# Mutating a minibinder against a Prevotellaceae ABC transporter

Target sequence: MLELNDVVVEGASKTVSMMAKEGEVTCLTGDSREVRSHLLLAMLGLSPVRSGFISIDGEPLNRQTVKTLRRMMAYVPEELVADGEVTVYEPPTVQEVFEWKENRDAAISNGLLEEEIRRTMAPRKKAQLLAVAVLRKRPILLVDQPHVLSADYLRQQARDGHIVIVSSDDEEILRVSDNVIEL

Starting binder, 63 residues: PLTYKEELDRRAREVFRRLKEIKKRYAEESGDEDDEDTGIYIDEDDAEDPDFMFRLALIGVRL

In silico complex, binder last:
Amino acid sequence: MLELNDVVVEGASKTVSMMAKEGEVTCLTGDSREVRSHLLLAMLGLSPVRSGFISIDGEPLNRQTVKTLRRMMAYVPEELVADGEVTVYEPPTVQEVFEWKENRDAAISNGLLEEEIRRTMAPRKKAQLLAVAVLRKRPILLVDQPHVLSADYLRQQARDGHIVIVSSDDEEILRVSDNVIEL
Amino acid sequence: PLTYKEELDRRAREVFRRLKEIKKRYAEESGDEDDEDTGIYIDEDDAEDPDFMFRLALIGVRL
């Protein structure tokens, strides 16, 4: 179970309290996509938290616990950006990512092929396919504004016993969500 | 020319440096320079973890 208690993240004006359970899809929705992205990164210990706390199975997320808790999480970004609103480098290419055998093995396990990714022309979709292709299987799945992951995929991850947290305004994703948190 | 791993490491170290800058700025603005409650939890051990650094290079930092 992943829990937020009165959490305020960068850019937010109000607190967020929520509980995301194994077997459930929890959707973060509402007008501030940037705040939702900061909230997901805060669960990884990679974005400022102005107040409140985050816990996983009763373990508070802090400097002492973050390495263990982060290994329980898999994260799919909306796009590969390096520095907030300004890109400091180009994302790695498909070729660069798949020179590493562990990434090729992950892609086969996840059912994505290098050739399919190379043929994808839309940059944001290609970036998400790359992130999904190298995704490690972990108990907690965080997904920021999915473009290639379907509502059925997210629901199946939950049925497999995972905690699934998704930032989305997509009606099909909202429909399969067990919890909807409006930000 | 850099190898794949060298280029990925360069990208990851830039993101890591940026996170440290944001963490320091946030701690200074709150008046708690050594504060563990900033929400950004990275250290030198993370910089030596290839899996962490690889993930960092892919996702960047939205701040």
């Amino acid at each position: 179970m992943l829990e937020l208690n009165d959490v305020v993240v960068e850019g937010a004006s109000k607190t967020v309290s929520m509980m995301a359970k194994e077997g459930e899809v929890t959707c973060l929705t509402g007008d501030s996509r940037e705040v939702r992205s900061h909230l997901l990164l805060a669960m990884l210990g990679l974005s400022p938290v102005r107040s409140g706390f985050i816990s996983i199975d009763g373990e508070p997320l802090n400097r002492q616990t973050v390495k263990t808790l982060r290994r329980m999480m898999a994260y799919v970004p909306e796009e590969l950006v390096a520095d907030g609103e300004v890109t400091v480098y180009e994302p790695p290419t498909v070729q660069e990512v798949f020179e590493w055998k562990e990434n090729r093995d992950a892609a086969i396990s996840n059912g994505l092929l290098e050739e399919e990714i190379r043929r994808t022309m839309a940059p944001r979709k290609k970036a998400q396919l790359l992130a999904v292709a190298v995704l490690r299987k972990r108990p907690i799945l965080l997904v920021d504004q999915p473009h290639v992951l379907s509502a059925d995929y997210l629901r199946q991850q939950a049925r497999d016993g995972h905690i699934v947290i998704v930032s989305s305004d997509d009606e099909e994703i909202l429909r399969v969500s067990d919890n909807v948190i409006e930000l | 020319p850099l190898t794949y791993k060298e280029e990925l490491d360069r990208r990851a170290r830039e993101v890591f440096r940026r996170l440290k800058e944001i963490k320091k700025r946030y701690a200074e603005e709150s008046g708690d320079e050594d504060d563990e409650d900033t929400g950004i939890y990275i250290d030198e051990d993370d910089a030596e973890d290839p899996d962490f650094m690889f993930r960092l290079a892919l996702i960047g930092v939205r701040l």

The target is an ABC transporter from Prevotellaceae, possibly just one domain of it. All structures here are models, and whether a mutation strengthens, weakens or maintains binding is decided by computation, not by experiment.

The site centers on the target's G45–R50 loop, which includes the nonpolar L46 and P48. The target's basic R63, K67 and R70 flank it, and the surface continues across Y75 toward P92 and W100. The binder meets this site with its first and third helices and the stretch between them, which holds a loop and a short second helix. In the starting model, binder T38 and Y41 form backbone hydrogen bonds with target V49 and G45, while binder D43 and D46 form salt bridges with target K67.

## Variant 1: L19→F and A57→Q

Binder L19, in helix 1, rests against target L46. A57, in helix 3, only grazes target P92. If both mutations are applied to the starting binder, predicted binding falls sharply.

The complex can no longer be modelled with confidence, so the new contacts are unknown. Both side chains grow and either might crowd its surroundings, but their effects cannot be separated. The starting design stays.

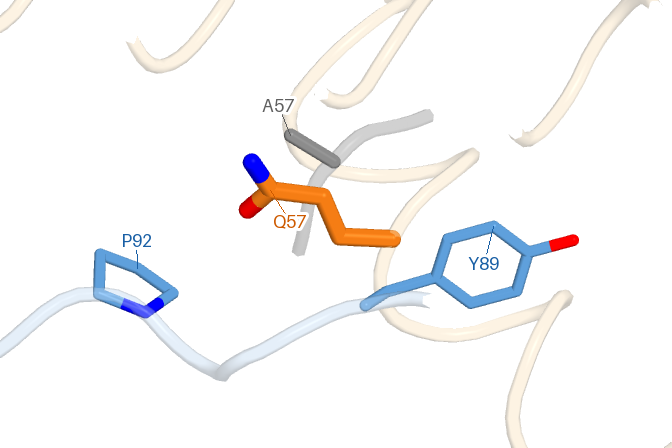
A57→Q near target Y89 and P92, with the old side chain in gray, the new one in orange and target residues in blue. Each close-up shows one of several predicted models, with close polar atoms joined by dashes; some don't hold up in repeat predictions, and the text doesn't count them.

## Variant 2: E7→L

Binder E7, in helix 1, makes marginal contact with target E96. Engineered into the starting design, E7→L is predicted to tighten binding.

The binder shifts on the target. L7 brushes target V81, and binder I59 gains packing against target L41. Removing a negative charge near a target glutamate may help, although the benefit could equally come from the new pose. This becomes the best design so far.

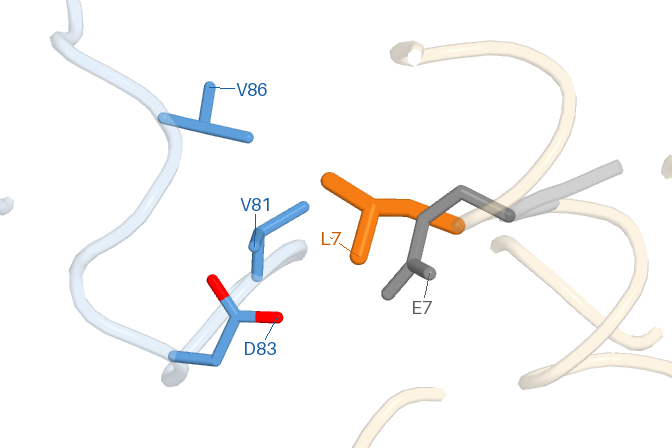
E7→L with target V81, D83 and V86, the old binder overlaid on the new pose.

## Variant 3: D45→E

Binder D45, in helix 2, sits just within reach of target K67. The computed outcome for D45→E, compared with the best design so far, is a wash.

Glutamate keeps the charge and adds a methylene group, yet its contact with K67 is just as faint. D45 is retained.

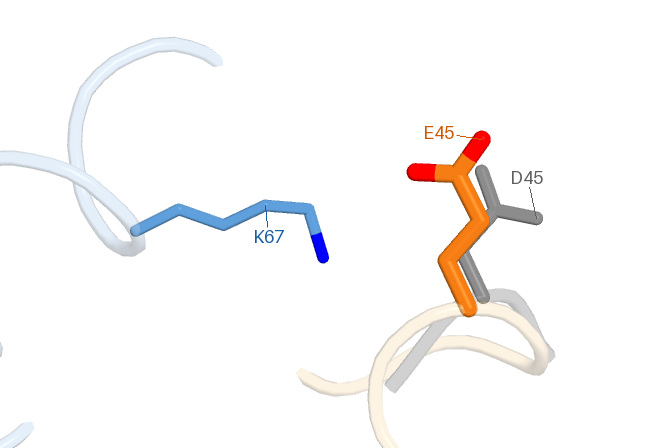
D45→E beside target K67, the old binder overlaid on the new pose.

## Variant 4: I59→V

Binder I59, in helix 3, lies against target L41 and Y75. If it is shortened to valine, binding is expected to stay about level.

V59 still meets Y75 but loses L41, and a contact between binder E36 and target R63 also disappears. A smaller branched, nonpolar side chain apparently does enough here. The mutation is not carried forward.

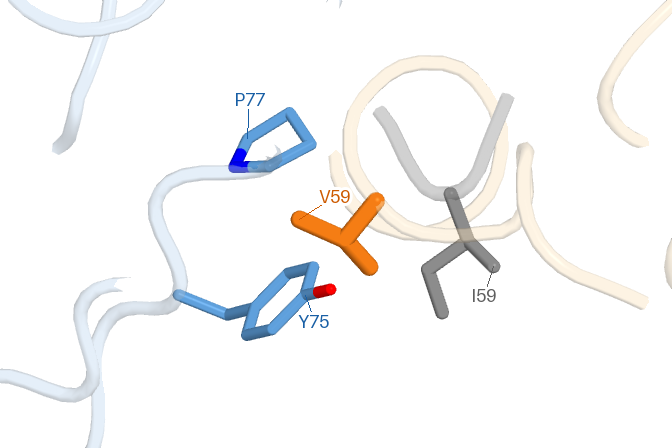
I59→V with target Y75 and P77, the old binder overlaid on the new pose.

## Variant 5: R55→L and R62→A

Both arginines belong to binder helix 3. R55 leans on target R70 and hydrogen-bonds to its backbone, but also sits near the like charge of target R138. R62 skims target H38 and L41. Introduced into the best design so far, the pair strengthens predicted binding.

L55 nestles against target L44, L46 and R70, while A62 lightly meets target S37, L41, Y75 and D144. Binder L58 gains contact with target Y75 and binder I59 with target L46, though the contact of binder E36 with target R63 is lost. Leucine probably suits this nonpolar patch with basic neighbors better than a positive charge does, but neither mutation is tested alone. Both are kept.

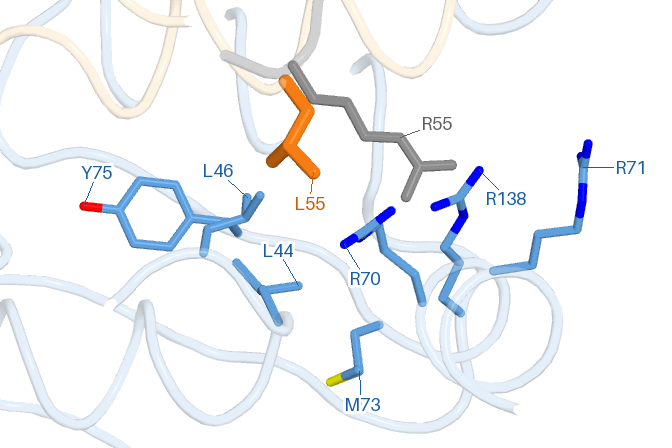
R55→L among target L44, L46, R70, Y75 and R138.

## Variant 6: K5→I, L8→A and I42→H

In binder helix 1, K5 has no lasting contact with the target and L8 rests on target W100. I42, in the binder's loop, grazes target L46. Relative to the best design so far, the predicted result of these mutations is a loss.

I5 now lies against target E96, E99 and W100, A8 still meets W100, and H42 has no stable partner. Binder F54 gains target L135, while binder Y4 loses target V97. Shrinking one nonpolar side chain and making another polar may cost more than the new contacts return, though no single cause is isolated. All three are dropped.

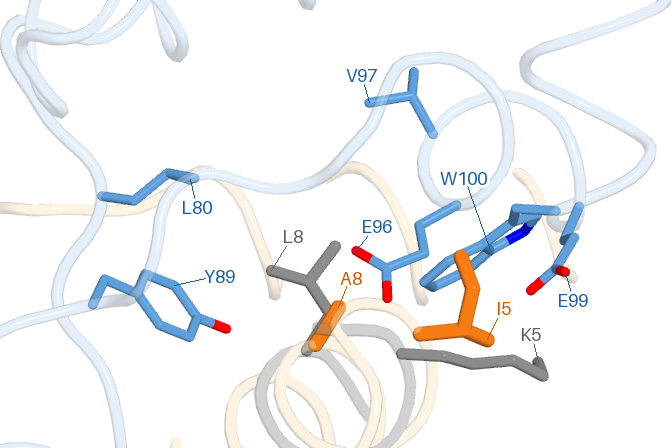
K5→I and L8→A near target Y89, E96, V97, E99 and W100.

## Variant 7: F52→L and F54→H

In binder helix 3, F52 contacts target L46 and R70, and F54 contacts target W100 and N103. If both are replaced, modelled binding holds roughly steady.

L52 keeps R70 but not L46. H54 stays on W100 and hydrogen-bonds to target R136, and binder E36 regains target R63. These gains may offset the lost packing. Both phenylalanines remain.

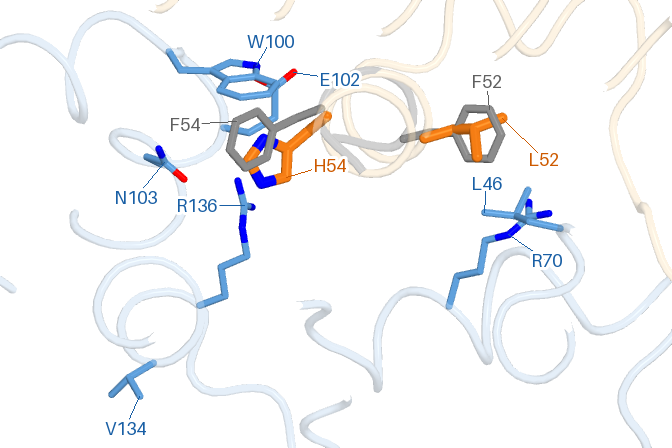
F52→L and F54→H with target L46, R70, W100, N103 and R136.

## Variant 8: T38→V and L63→I

Binder T38 pairs its backbone with that of target V49, and binder L63, the last residue, lies against target L41. Built into the best design so far, the two mutations are predicted to preserve binding.

V38 makes the same hydrogen bond, which needs no side-chain hydroxyl. I63 meets L41 only faintly, at no evident cost. Neither is adopted.

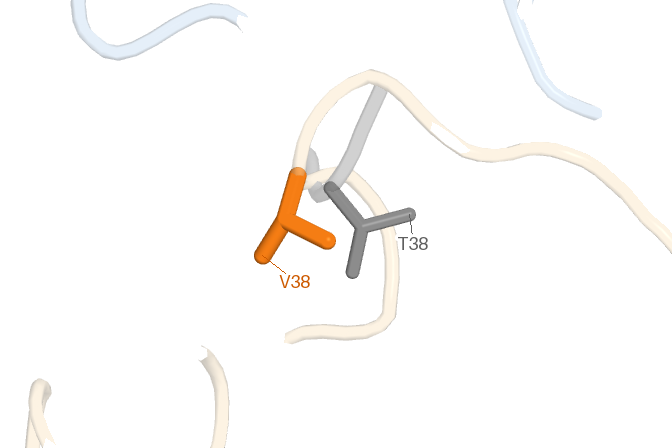
T38→V, with no target residue near enough to be drawn.

## Variant 9: K24→R, Y26→F and S30→I

All three positions are in binder helix 1. K24 and S30 have no consistent target partner. Y26 lies on target P48 and R50 and hydrogen-bonds to target E10 and R50. Against the best design so far, the computed outcome is a gain.

F26 gives up the hydrogen bonds and covers target P48, V49 and R50, while binder E29 forms a salt bridge with R50. R24 and I30 stay clear of the target. Binder Y4 loses target E96 and V97, and the salt bridge from binder D51 to target R138 opens. A ring without its hydroxyl may sit better on this loop, but R24 or I30 could also contribute by affecting the helix. All three are carried forward.

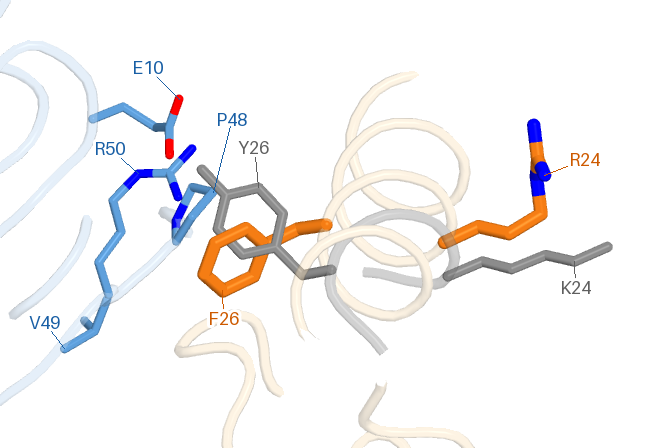
Y26→F and K24→R, shown with target E10, P48, V49 and R50.

## Variant 10: Y4→V

Binder Y4, at the start of helix 1, now rests against target Y89. If it becomes valine, predicted binding hardly moves.

V4 contacts target P92 instead. Binder D51 recovers its salt bridge with target R138 and binder L55 reaches target Y75, while binder Y41 loses its packing against target G45. An aromatic ring seems optional at position 4, but Y4 stays.

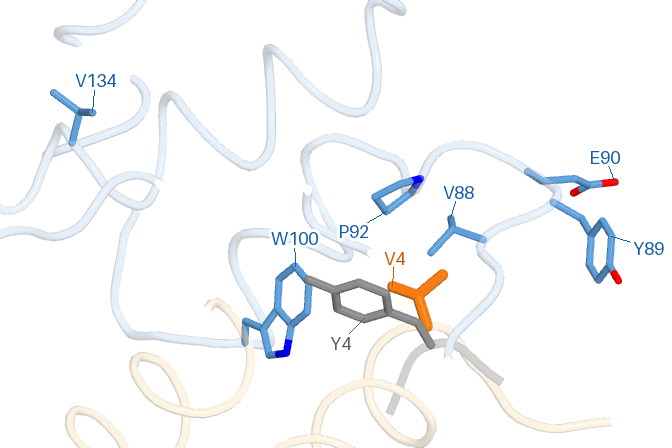
Y4→V near target Y89, P92 and W100.

## Variant 11: F26→E and L55→Y

Binder F26 covers target P48, V49 and R50, and binder L55 sits against target L44 and L46. Placed in the best design so far, these mutations are predicted to loosen binding greatly.

E26 keeps P48 and forms a salt bridge with R50, but binder E29 loses its own bridge to that arginine. Y55 leaves the target's leucines for Y75 and R138, hydrogen-bonding to R138 and the backbone of target M73. Binder G39 loses its backbone hydrogen bond to target L46, and binder I40 no longer lies against that residue.

The new polar contacts probably cannot repay the weakened hold on the target's loop. How the damage divides between the mutations is unknown, and both are discarded.

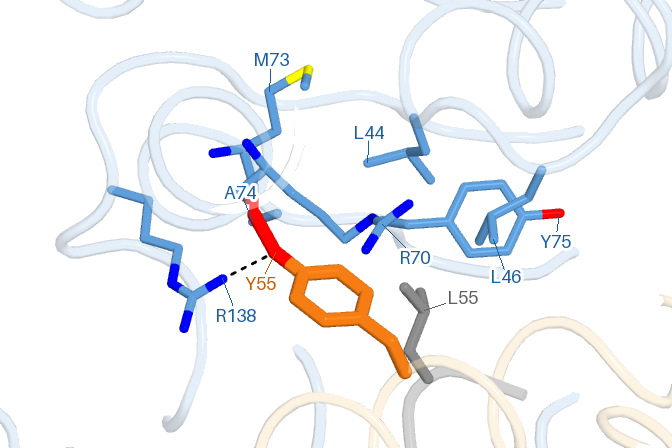
L55→Y among target L44, L46, M73, Y75 and R138.

## Variant 12: D45→E

Binder D45 still only brushes target K67. With the current best design as the reference, the predicted effect of D45→E is negligible.

E45 is again at the margin of K67, and binder L55 picks up target Y75. As in variant 3, either acid seems to serve, and D45 remains.

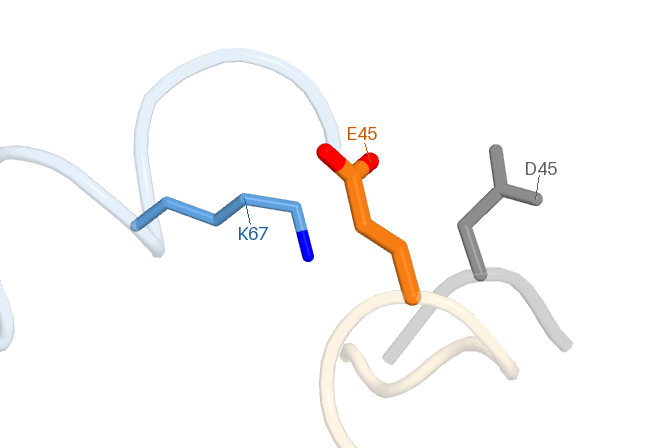
D45→E next to target K67.

## Variant 13: I59→V and V61→G

In binder helix 3, I59 contacts target L41, L46 and Y75, and V61 contacts target E79. If both are made smaller, binding is expected to remain much the same.

V59 keeps all of isoleucine's partners, while G61 has no persistent contact. Binder A62 and L63 settle against target L41, which may compensate. The best design so far is unchanged.

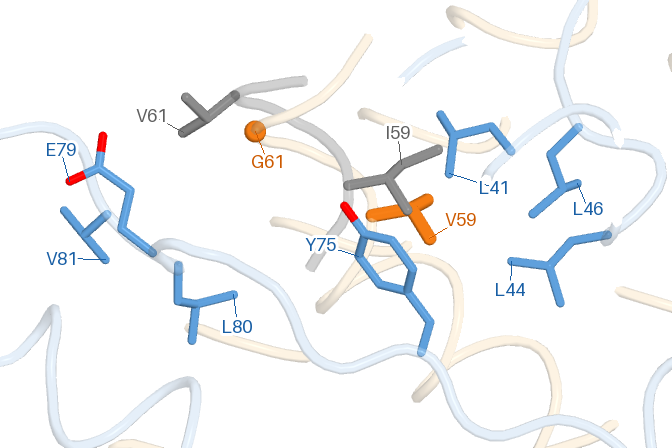
I59→V and V61→G with target L41, L46, Y75 and E79.

## Variant 14: L7→Y

Binder L7 lightly touches target V81 and E85. Engineered into the best design so far, L7→Y leaves computed binding essentially intact.

Y7 lies against E85, binder D51 bridges to target R138, and binder L55 meets target Y75. The extra contacts bring no clear benefit. Leucine and tyrosine both lack the original negative charge, which may matter more here than size. L7 is retained.

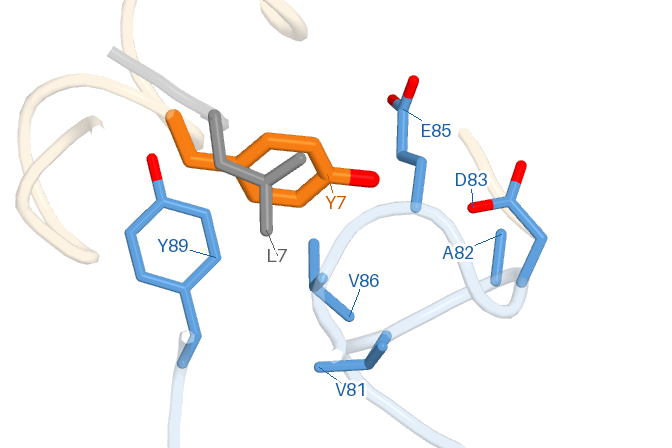
L7→Y near target V81, D83, E85 and Y89.

## Variant 15: E36→D and D45→E

Binder E36, in the loop, grazes target R63, as binder D45 does target K67. The predicted outcome for swapping these acids, measured against the best design so far, is a draw.

D36 forms a salt bridge with R63, and E45 remains only loosely in touch with K67. The bridge may add little because water competes for charges at the rim of an interface. Neither mutation is kept.

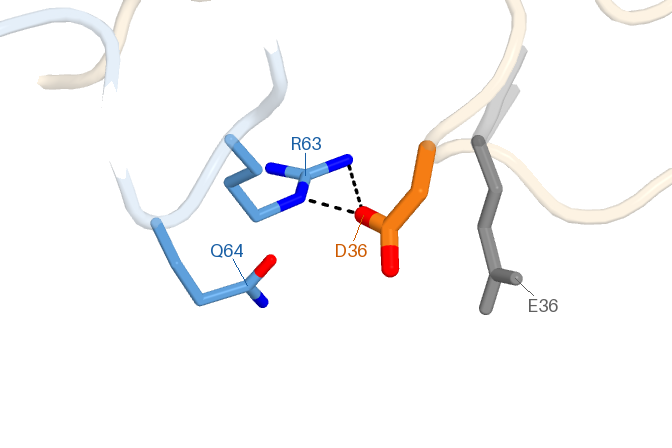
E36→D with target R63 and Q64.

## Variant 16: D34→N

Binder D34, also in the loop, makes slight contact with target R63. If it is changed to asparagine, modelled binding stays about flat.

N34 has the same glancing contact, suggesting that this charge contributes little. D34 stays.

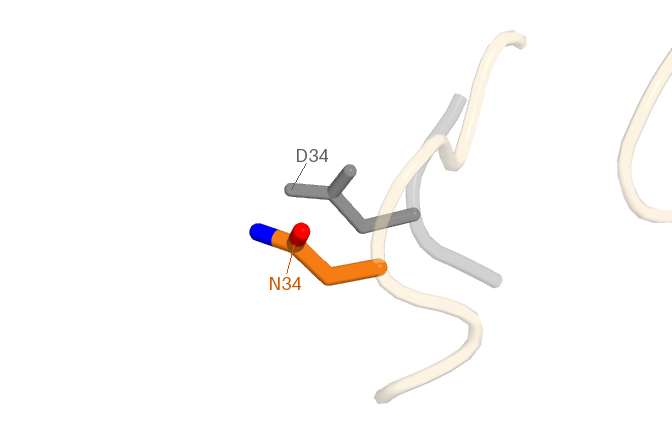
D34→N, with no target residue close enough to appear.

## The final design

The best design overall is variant 9, which combines E7→L, K24→R, Y26→F, S30→I, R55→L and R62→A. It is predicted to bind far better than the starting design, and its interface is modelled with confidence.

Final sequence: PLTYKELLDRRAREVFRRLKEIKRRFAEEIGDEDDEDTGIYIDEDDAEDPDFMFLLALIGVAL

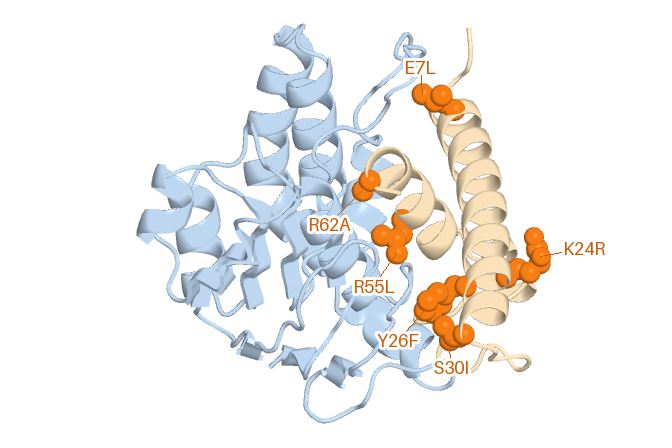
The whole final complex, with the target in pale blue, the binder in pale orange and side chains that differ from the start as orange spheres.

## What this target wants from a binder

The predictions favor a close hold on the target's G45–R50 loop. Binder T38, G39 and Y41 pair with its backbone, and Y41 also lies across target L61, N62, R63 and V66. Binder L19, I40, F52, L55, L56 and I59 surround target L46, while I22, F26 and I40 cover target P48. Binder E29 pairs with target R50, and binder D43 and D46 with target K67. Several of these positions are never mutated, so their importance rests on the models alone.

The favored side chains are phenylalanine at binder position 26, leucine at 55, alanine at 62, an uncharged residue at 7, and isoleucine or valine at 59. The first three come from combined mutations, so their individual worth is uncertain. Binder positions 4, 34, 36, 38 and 45 tolerate the substitutions tried.

The models argue against an acid at 7, against keeping arginines at both 55 and 62, and against the combinations F19 with Q57, E26 with Y55, and I5 with A8 and H42. Overall, they favor nonpolar packing and intact backbone pairing around target L46 and P48 over extra polar contacts gained at their expense.